Student: The target is a DUF1840 domain-containing protein from Alcaligenaceae.

Target sequence: MIVTFRSKAAGAVIMLGEHAKPLLELAGKPSDIAGGTRGVFTPEQLGEAIRRIEAALGNERDPQFDETDPVEKEKAARYVGLKQRAFPLLDMLRKAHEQQVNVTWES

Starting nanobody: EVQLVESGGGLVQPGRSLTLSCAASGFTISNRVVGWYRQAPGKQRELVAAILRSSTTYADSVKGRFTISRDNAKNSIYLQMNSLRPEDTALYYCAIFELEKGGSWYRILKEYWGQGTQVTVSS

A model of the two together, with the target as the first chain:
């Protein structure tokens, strides 16, 4: 499933639904909405969504890998932290909040 | 100038098949995200099928009935629609996205849309 995020404040972003759903839940959407076909953050909801994501970024701890183990070394090379995974949505939410416009998503 | 021209729509009975084509010019489709969307009267446009790099994805309502494909040599994308139902009635659009990759996500740099081809499924 492809999820497309759109706002008048920023360029649109595409990601896989398996990546989008956890971010939407983190930003405060219930699981049935975060996994649904479409949704919106209204201007009134943007501040809280940003705050939730920023709090999660402050609590993130990187996993540790045993790089003497070839399997663990491959996992370390492929690891993508929450900051990188959340960036496009957080950036869009911040820009939309500044301009007081919606952020929408659809699949 | 990028142009997308859809064809292959028409009026068909339930249970029949159609193949939609989308010919692209002014832009190569290889290494691009390509997809089919549809819009029924009074409804928002929805994704039907897309090819994202090496992956294909389908709307749940069309899985097992529709197949998206790409022919890079003809610079065209196709939608094979089998076992058509009245609820498949819609204006079908092809779309091509120019993307910038950023980790597990893509930023859309440009969107190109065709004018659409009508599919009507009725007795």
């Amino acid at each position: 499933m492809i999820v497309t995020f759109r706002s008048k404040a920023a360029g649109a972003v595409i990601m896989l639904g398996e990546h989008a759903k956890p971010l939407l839940e983190l930003a405060g959407k219930p699981s049935d909405i975060a996994g649904g076909t479409r949704g919106v953050f209204t201007p009134e909801q943007l501040g809280e969504a940003i705050r939730r994501i920023e709090a999660a970024l402050g609590n993130e701890r990187d996993p540790q890998f045993d790089e003497t183990d070839p399997v663990e070394k491959e996992k370390a090379a492929r690891y993508v932290g929450l900051k990188q995974r959340a960036f496009p949505l957080l950036d869009m939410l911040r820009k939309a909040h500044e301009q007081q416009v919606n952020v929408t998503w659809e699949s | 100038e990028v142009q997308l021209v859809e064809s292959g729509g028409g009026l068909v009975q339930p249970g029949r098949s159609l193949t939609l084509s989308c010919a692209a010019s002014g832009f190569t489709i290889s290494n691009r995200v390509v997809g089919w969307y549809r819009q029924a009267p009074g409804k928002q446009r929805e994704l039907v099928a897309a090819i994202l790099r090496s992956s294909t994805t389908y709307a749940d309502s069309v899985k097992g009935r529709f197949t998206i494909s790409r022919d890079n040599a003809k610079n065209s994308i196709y939608l094979q629609m089998n076992s058509l139902r009245p609820e498949d009635t819609a204006l079908y659009y092809c779309a091509i996205f120019e993307l910038e990759k950023g980790g597990s996500w893509y930023r859309i740099l440009k969107e190109y849309w065709g004018q659409g081809t009508q599919v009507t499924v009725s007795s």

Tutor: All structures and effects described here are computed predictions, and real binding may differ.

Student: How should the L52F+I108L variant rank against the starting sequence?

Tutor: Below it in predicted binding. The binder's Leu52, in CDR2, rests against target Ile2 and Leu16. Its Ile108, in CDR3, touches target Ala12 and Ile14 and shares a backbone hydrogen bond with Ala12. Both replacements stay hydrophobic, yet the variant cannot be placed reliably, so shape may matter. The start remains the parent sequence.

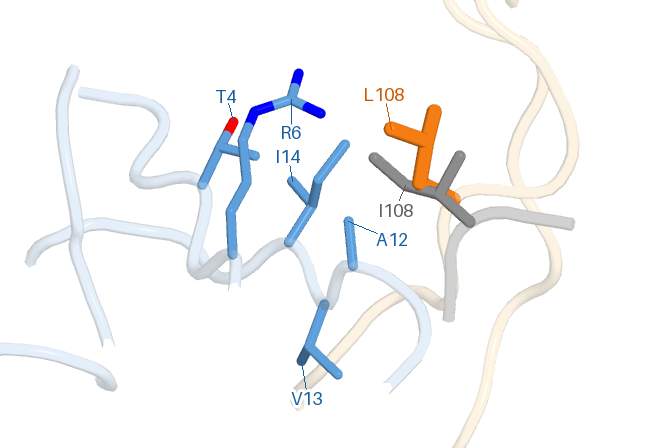
Binder mutation I108L near target Ala12 and Ile14, with the old side chain gray, the new one orange and target residues blue. In every panel, a dashed line is a polar contact in that particular model; only those that persist from model to model count as bonds in the text.

Student: Would G103P+R107K make the binder better?

Tutor: Probably, yes. In CDR3, Gly103 has no stable contact, whereas proline meets target Val80 and Gln84 and may stiffen the loop. Binder position 107 only grazes the target with either side chain, and Trp105 loses its contact with target Val13. The two effects cannot be separated, and both mutations enter the parent sequence.

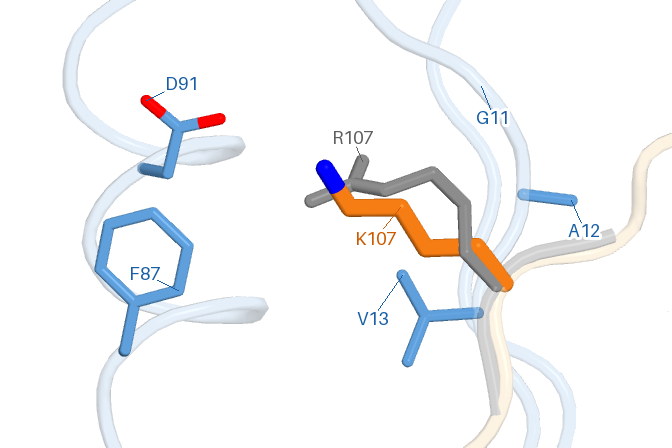
R107K near target Ala12, Val13 and Phe87.

Student: What's the verdict on L99M+Y106V+E111R?

Tutor: Unfavourable, with much weaker predicted binding. In the parent sequence, Leu99 brushes target Ile14, Tyr106 pairs with that residue's backbone, and Glu111 forms a salt bridge with target Arg6. Arginine at 111 could turn attraction into repulsion, but without a dependable pose the cause stays uncertain.

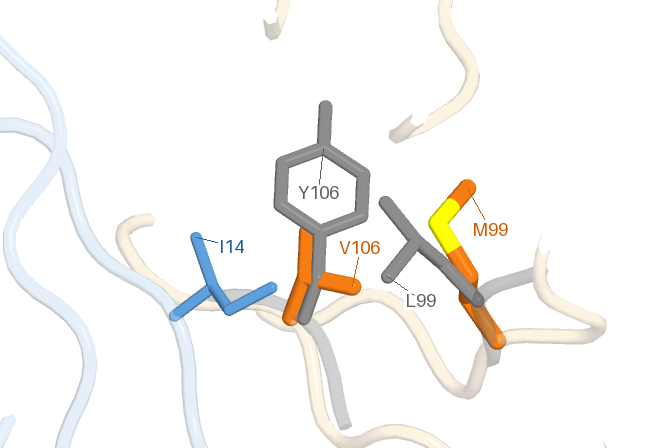
Y106V and L99M beside target Ile14.

Student: Does S54G+S104G strengthen binding?

Tutor: No, predicted binding stays about the same. Binder position 54 has no lasting contact either way, and 104 only skims the target around Met15 and His19, so these serines seem to contribute little. The binder's Trp105 trades target Met15 for Arg85. The parent sequence is unchanged.

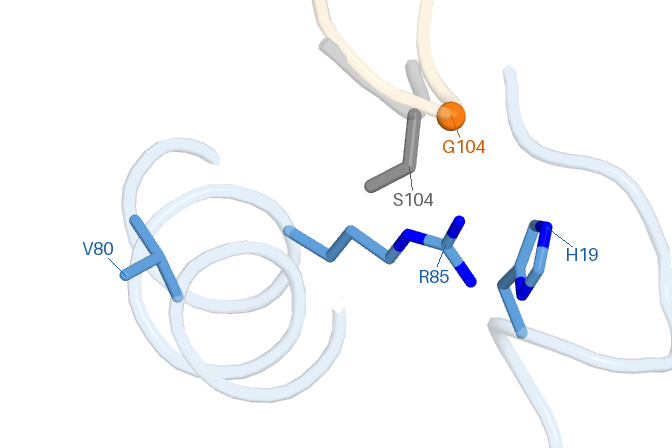
S104G near target His19, Val80 and Arg85.

Student: Say whether S104G+W105G hurts or helps.

Tutor: It hurts predicted binding badly. The binder's Trp105 lies against target Met15 and Pro88 and hydrogen-bonds to the backbone of Gln84; the variant has no convincing placement. Since S104G was just tolerated, W105G is the likelier cause. It removes the side chain entirely, and adjacent glycines may loosen the loop.

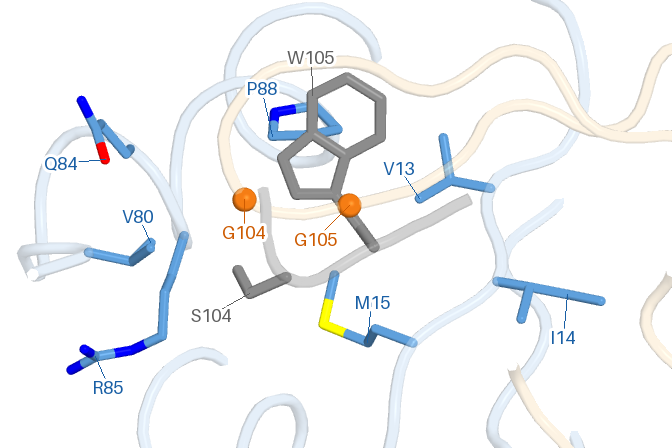
W105G and S104G near target Met15, Gln84 and Pro88.

Student: Where does T57M+F97I+L99M rank against the parent sequence?

Tutor: Far below it, by prediction. The binder's Thr57 touches target Met1 and hydrogen-bonds to its backbone, while Phe97 presses on target Ile14, which Leu99 grazes. The mutations remove a hydroxyl at 57 and a ring at 97. Either loss could matter, but no reliable complex emerges to distinguish them.

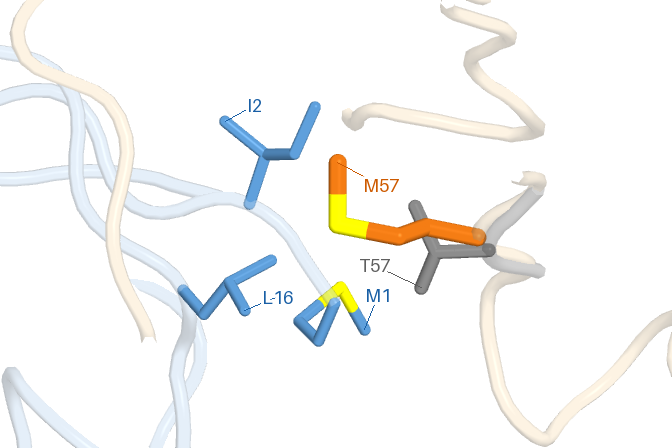
T57M, laid onto the parent's pose, near target Met1, Ile2 and Leu16.

Student: Would T57Y+W105M improve the binder?

Tutor: Probably, yes. Tyr57 gives up threonine's hydrogen bond but spreads across target Met1, Ile2 and Leu16, a hydrophobic patch suited to an aromatic ring. The binder's Met105 keeps target Pro88 while losing Met15 and the bond to Gln84. Broader packing at 57 plausibly outweighs those losses, though neither mutation appears alone. Both are carried forward.

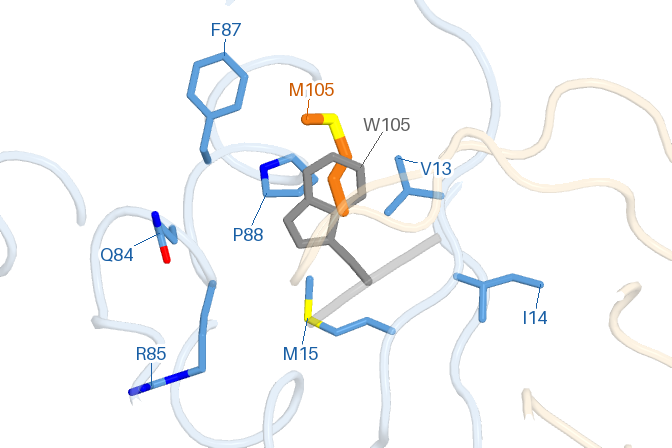
W105M near target Met15, Gln84 and Pro88.

Student: What's the verdict on F97N+L99I+Y106F?

Tutor: Unfavourable: binding is expected to be far weaker. All three binder positions adjoin target Ile14. Polar asparagine is probably a poor substitute for phenylalanine against that nonpolar side chain, but the variant's placement is uncertain, and reshaping 99 or removing the hydroxyl at 106 may also cost something.

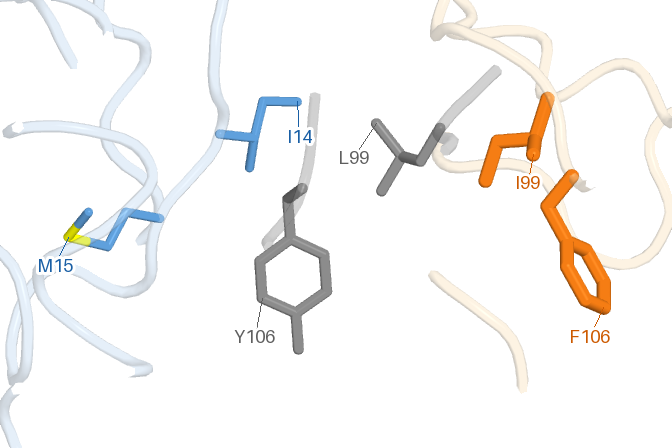
Y106F and L99I, laid onto the parent's pose, beside target Ile14 and Met15.

Student: Does L52V+I108T strengthen binding?

Tutor: No, modelled binding gets much weaker. Valine shortens the side chain that reaches target Ile2 and Leu16, and threonine puts a polar group where isoleucine covers target Ala12 and Ile14. Poorer hydrophobic packing is a reasonable inference, although there is no trustworthy pose to confirm it.

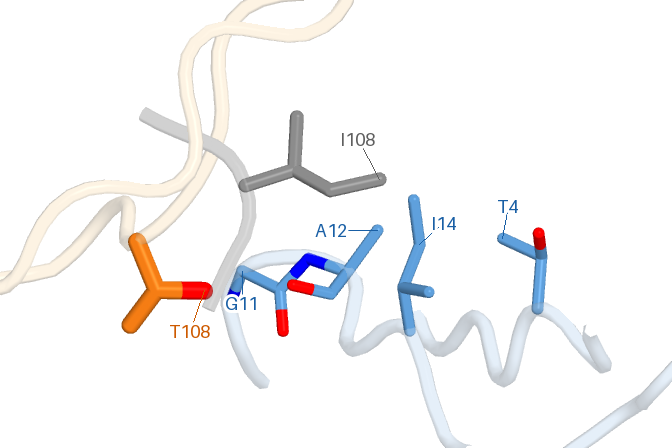
I108T, laid onto the parent's pose, near target Ala12 and Ile14.

Student: Does Y57V+E98A+S104F hurt or help?

Tutor: It hurts greatly in the prediction. The binder's Val57 keeps target Met1 and Ile2 but no longer reaches Leu16. Its Phe104 settles against target Val80, which serine only brushed, and position 98 has no steady contact either way. Elsewhere, binder Arg45 loses a salt bridge with target Glu106. The new packing apparently cannot offset the losses.

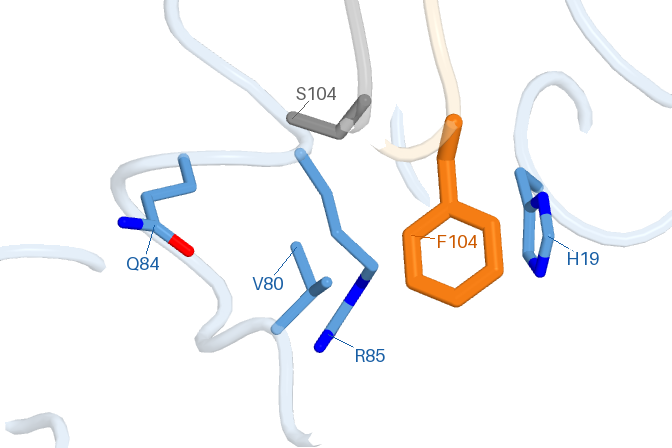
S104F near target Val80, Gln84 and Arg85.

Student: How should Y106F+I108L rank against the parent sequence?

Tutor: Far below it in predicted binding. The binder's Tyr106 and Ile108 form backbone hydrogen bonds with target Ile14 and Ala12. The replacements could in principle keep those bonds, yet no clear binding mode emerges. Tyrosine's hydroxyl or isoleucine's strand-favouring branching may support the pairing; the contacts don't settle it.

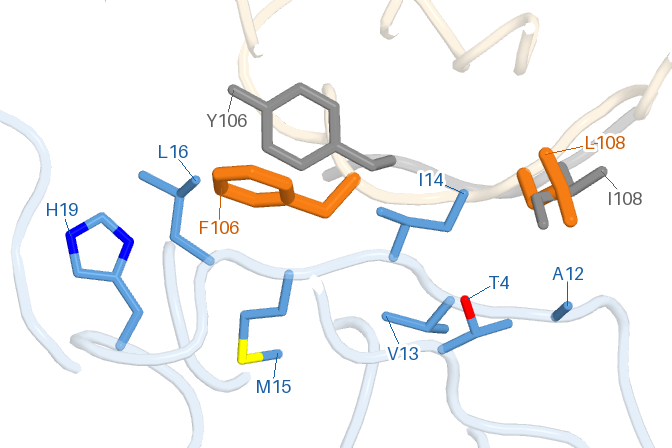
Y106F and I108L near target Ala12, Ile14 and His19.

Student: Would L52F+F97W make the binder better?

Tutor: Probably not; it looks much worse. Both mutations enlarge side chains already in contact, Leu52 with target Ile2 and Leu16, and Phe97 with target Ile14. The larger groups may crowd these sites, though the variant cannot be positioned with confidence.

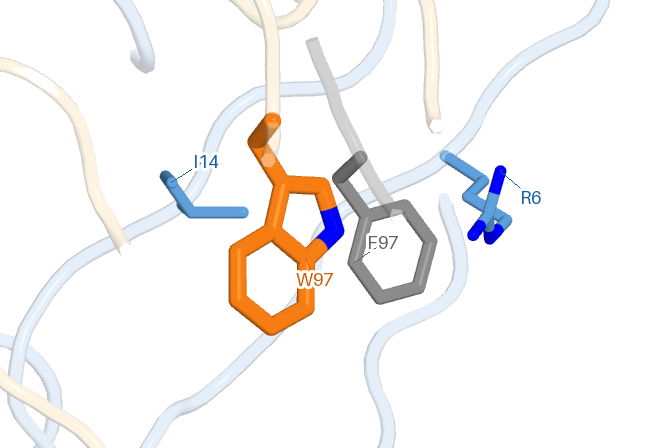
F97W near target Arg6 and Ile14.

Student: What's the verdict on F97P+Y106W?

Tutor: Unfavourable, with a large predicted loss of binding. Proline removes the aromatic ring facing target Ile14 and may distort the binder's backbone. Tryptophan adds bulk where binder Tyr106 pairs with that same target residue. With no credible pose, either could be responsible.

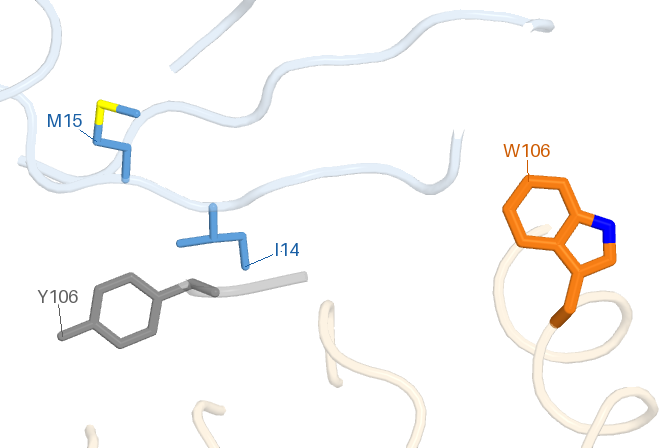
Y106W, laid onto the parent's pose, beside target Ile14 and Met15.

Student: Does K101P+S104G+M105S strengthen binding?

Tutor: Yes, it is predicted to strengthen binding greatly. Where binder Met105 meets only target Pro88, Ser105 contacts Met15, Arg85 and Pro88 and hydrogen-bonds to the Arg85 backbone. The binder's Gly104 lightly touches a wider area, including target Ile14 to Leu16, while position 101 makes no steady contact before or after. Small residues may let CDR3 sit closer, with proline holding its shape, but the credit belongs to the set. All three join the parent sequence.

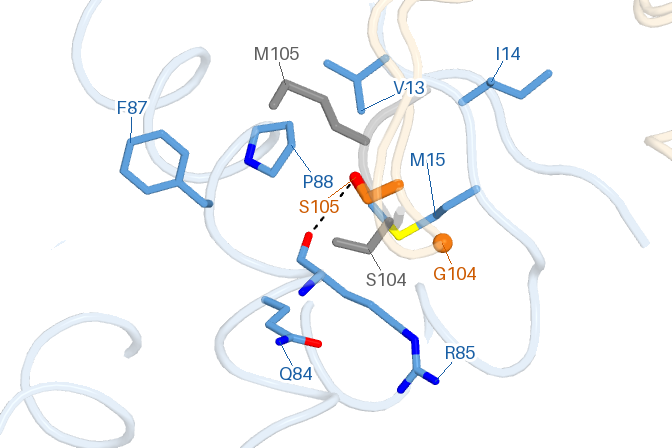
M105S and S104G near target Met15, Arg85 and Pro88.

Student: Say whether Y57V+S105Y hurts or helps.

Tutor: It hurts computed binding severely. The binder's Val57 retains only target Ile2, losing Met1 and Leu16. Its Tyr105 gains target Val13 and keeps Met15 and Pro88, but loses Arg85 and the hydrogen bond. Binder Tyr106 also stops packing against target Ile14, although binder Lys107 escapes the like charge of target Lys95. Y57V has now appeared in two poor variants, which casts suspicion on it without isolating it.

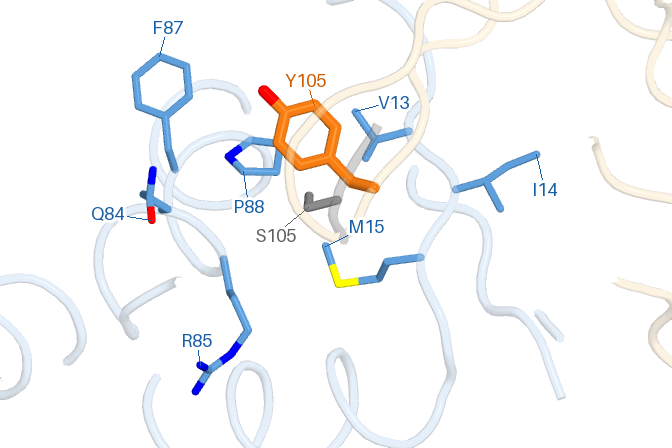
S105Y near target Val13, Met15, Arg85 and Pro88.

Student: How should V33I+L99V rank against the parent sequence?

Tutor: Above it in predicted binding. In CDR1, the longer Ile33 reaches target Ile14, where valine had no stable contact, while the shorter Val99 eases away from that residue. Binder Lys107 is no longer close to target Lys95, perhaps relieving repulsion. The gain comes despite binder Leu52 losing target Ile2 and Ser105 losing its bond to target Arg85. Both mutations are kept.

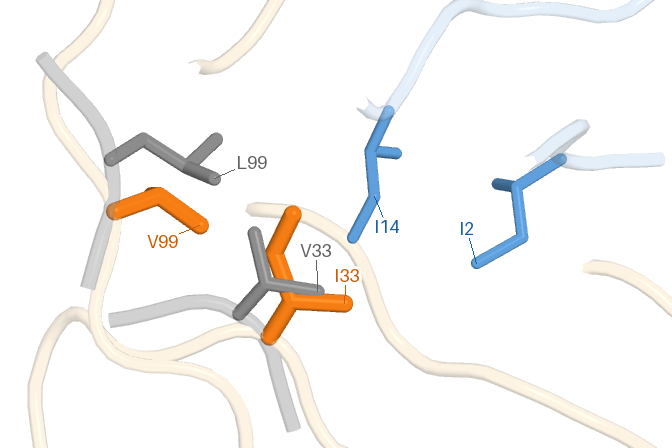
V33I and L99V near target Ile2 and Ile14.

Student: Which design is best overall?

Tutor: The one carrying V33I+T57Y+L99V+K101P+G103P+S104G+W105S+R107K. It is predicted to bind far better than the start, with a confidently modelled interface.

Final sequence: EVQLVESGGGLVQPGRSLTLSCAASGFTISNRIVGWYRQAPGKQRELVAAILRSSTYYADSVKGRFTISRDNAKNSIYLQMNSLRPEDTALYYCAIFEVEPGPGSYKILKEYWGQGTQVTVSS

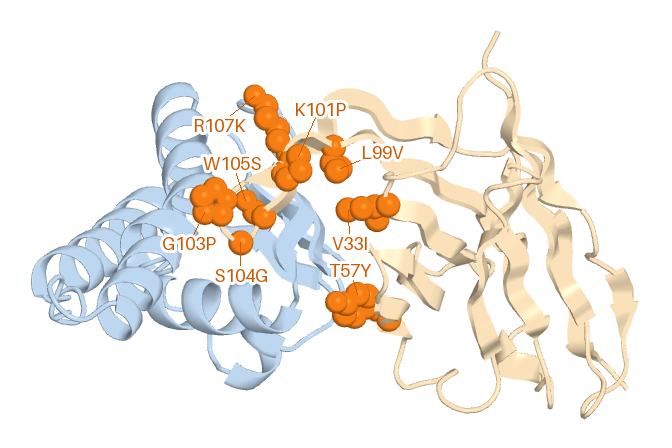
The final complex, with the target pale blue, the binder pale orange and side chains that differ from the start as orange spheres.

Student: What does this target want from a binder?

Tutor: The predictions favour well-fitted hydrophobic side chains around target Ile14, supplied by binder Ile33, Phe97 and Ile108, together with backbone pairing from Tyr106 and Ile108 to target Ile14 and Ala12. They also favour an aromatic residue at binder position 57 across target Met1, Ile2 and Leu16, with binder Leu47 and Ala50 sharing that patch.

Polar contacts complete the interface: binder Glu111 and Arg45 form salt bridges with target Arg6 and Glu106, and binder Gln44 hydrogen-bonds to target Arg38. In CDR3, the preferred combination has prolines at 101 and 103, followed by glycine and serine.

The predictions argue against resizing binder Leu52, replacing Phe97, Tyr106 or Ile108 even conservatively, reversing the charge at 111, placing valine at 57, or using phenylalanine at 104 and glycine or tyrosine at 105. Those mutations all came in combinations, so each individual warning is an inference.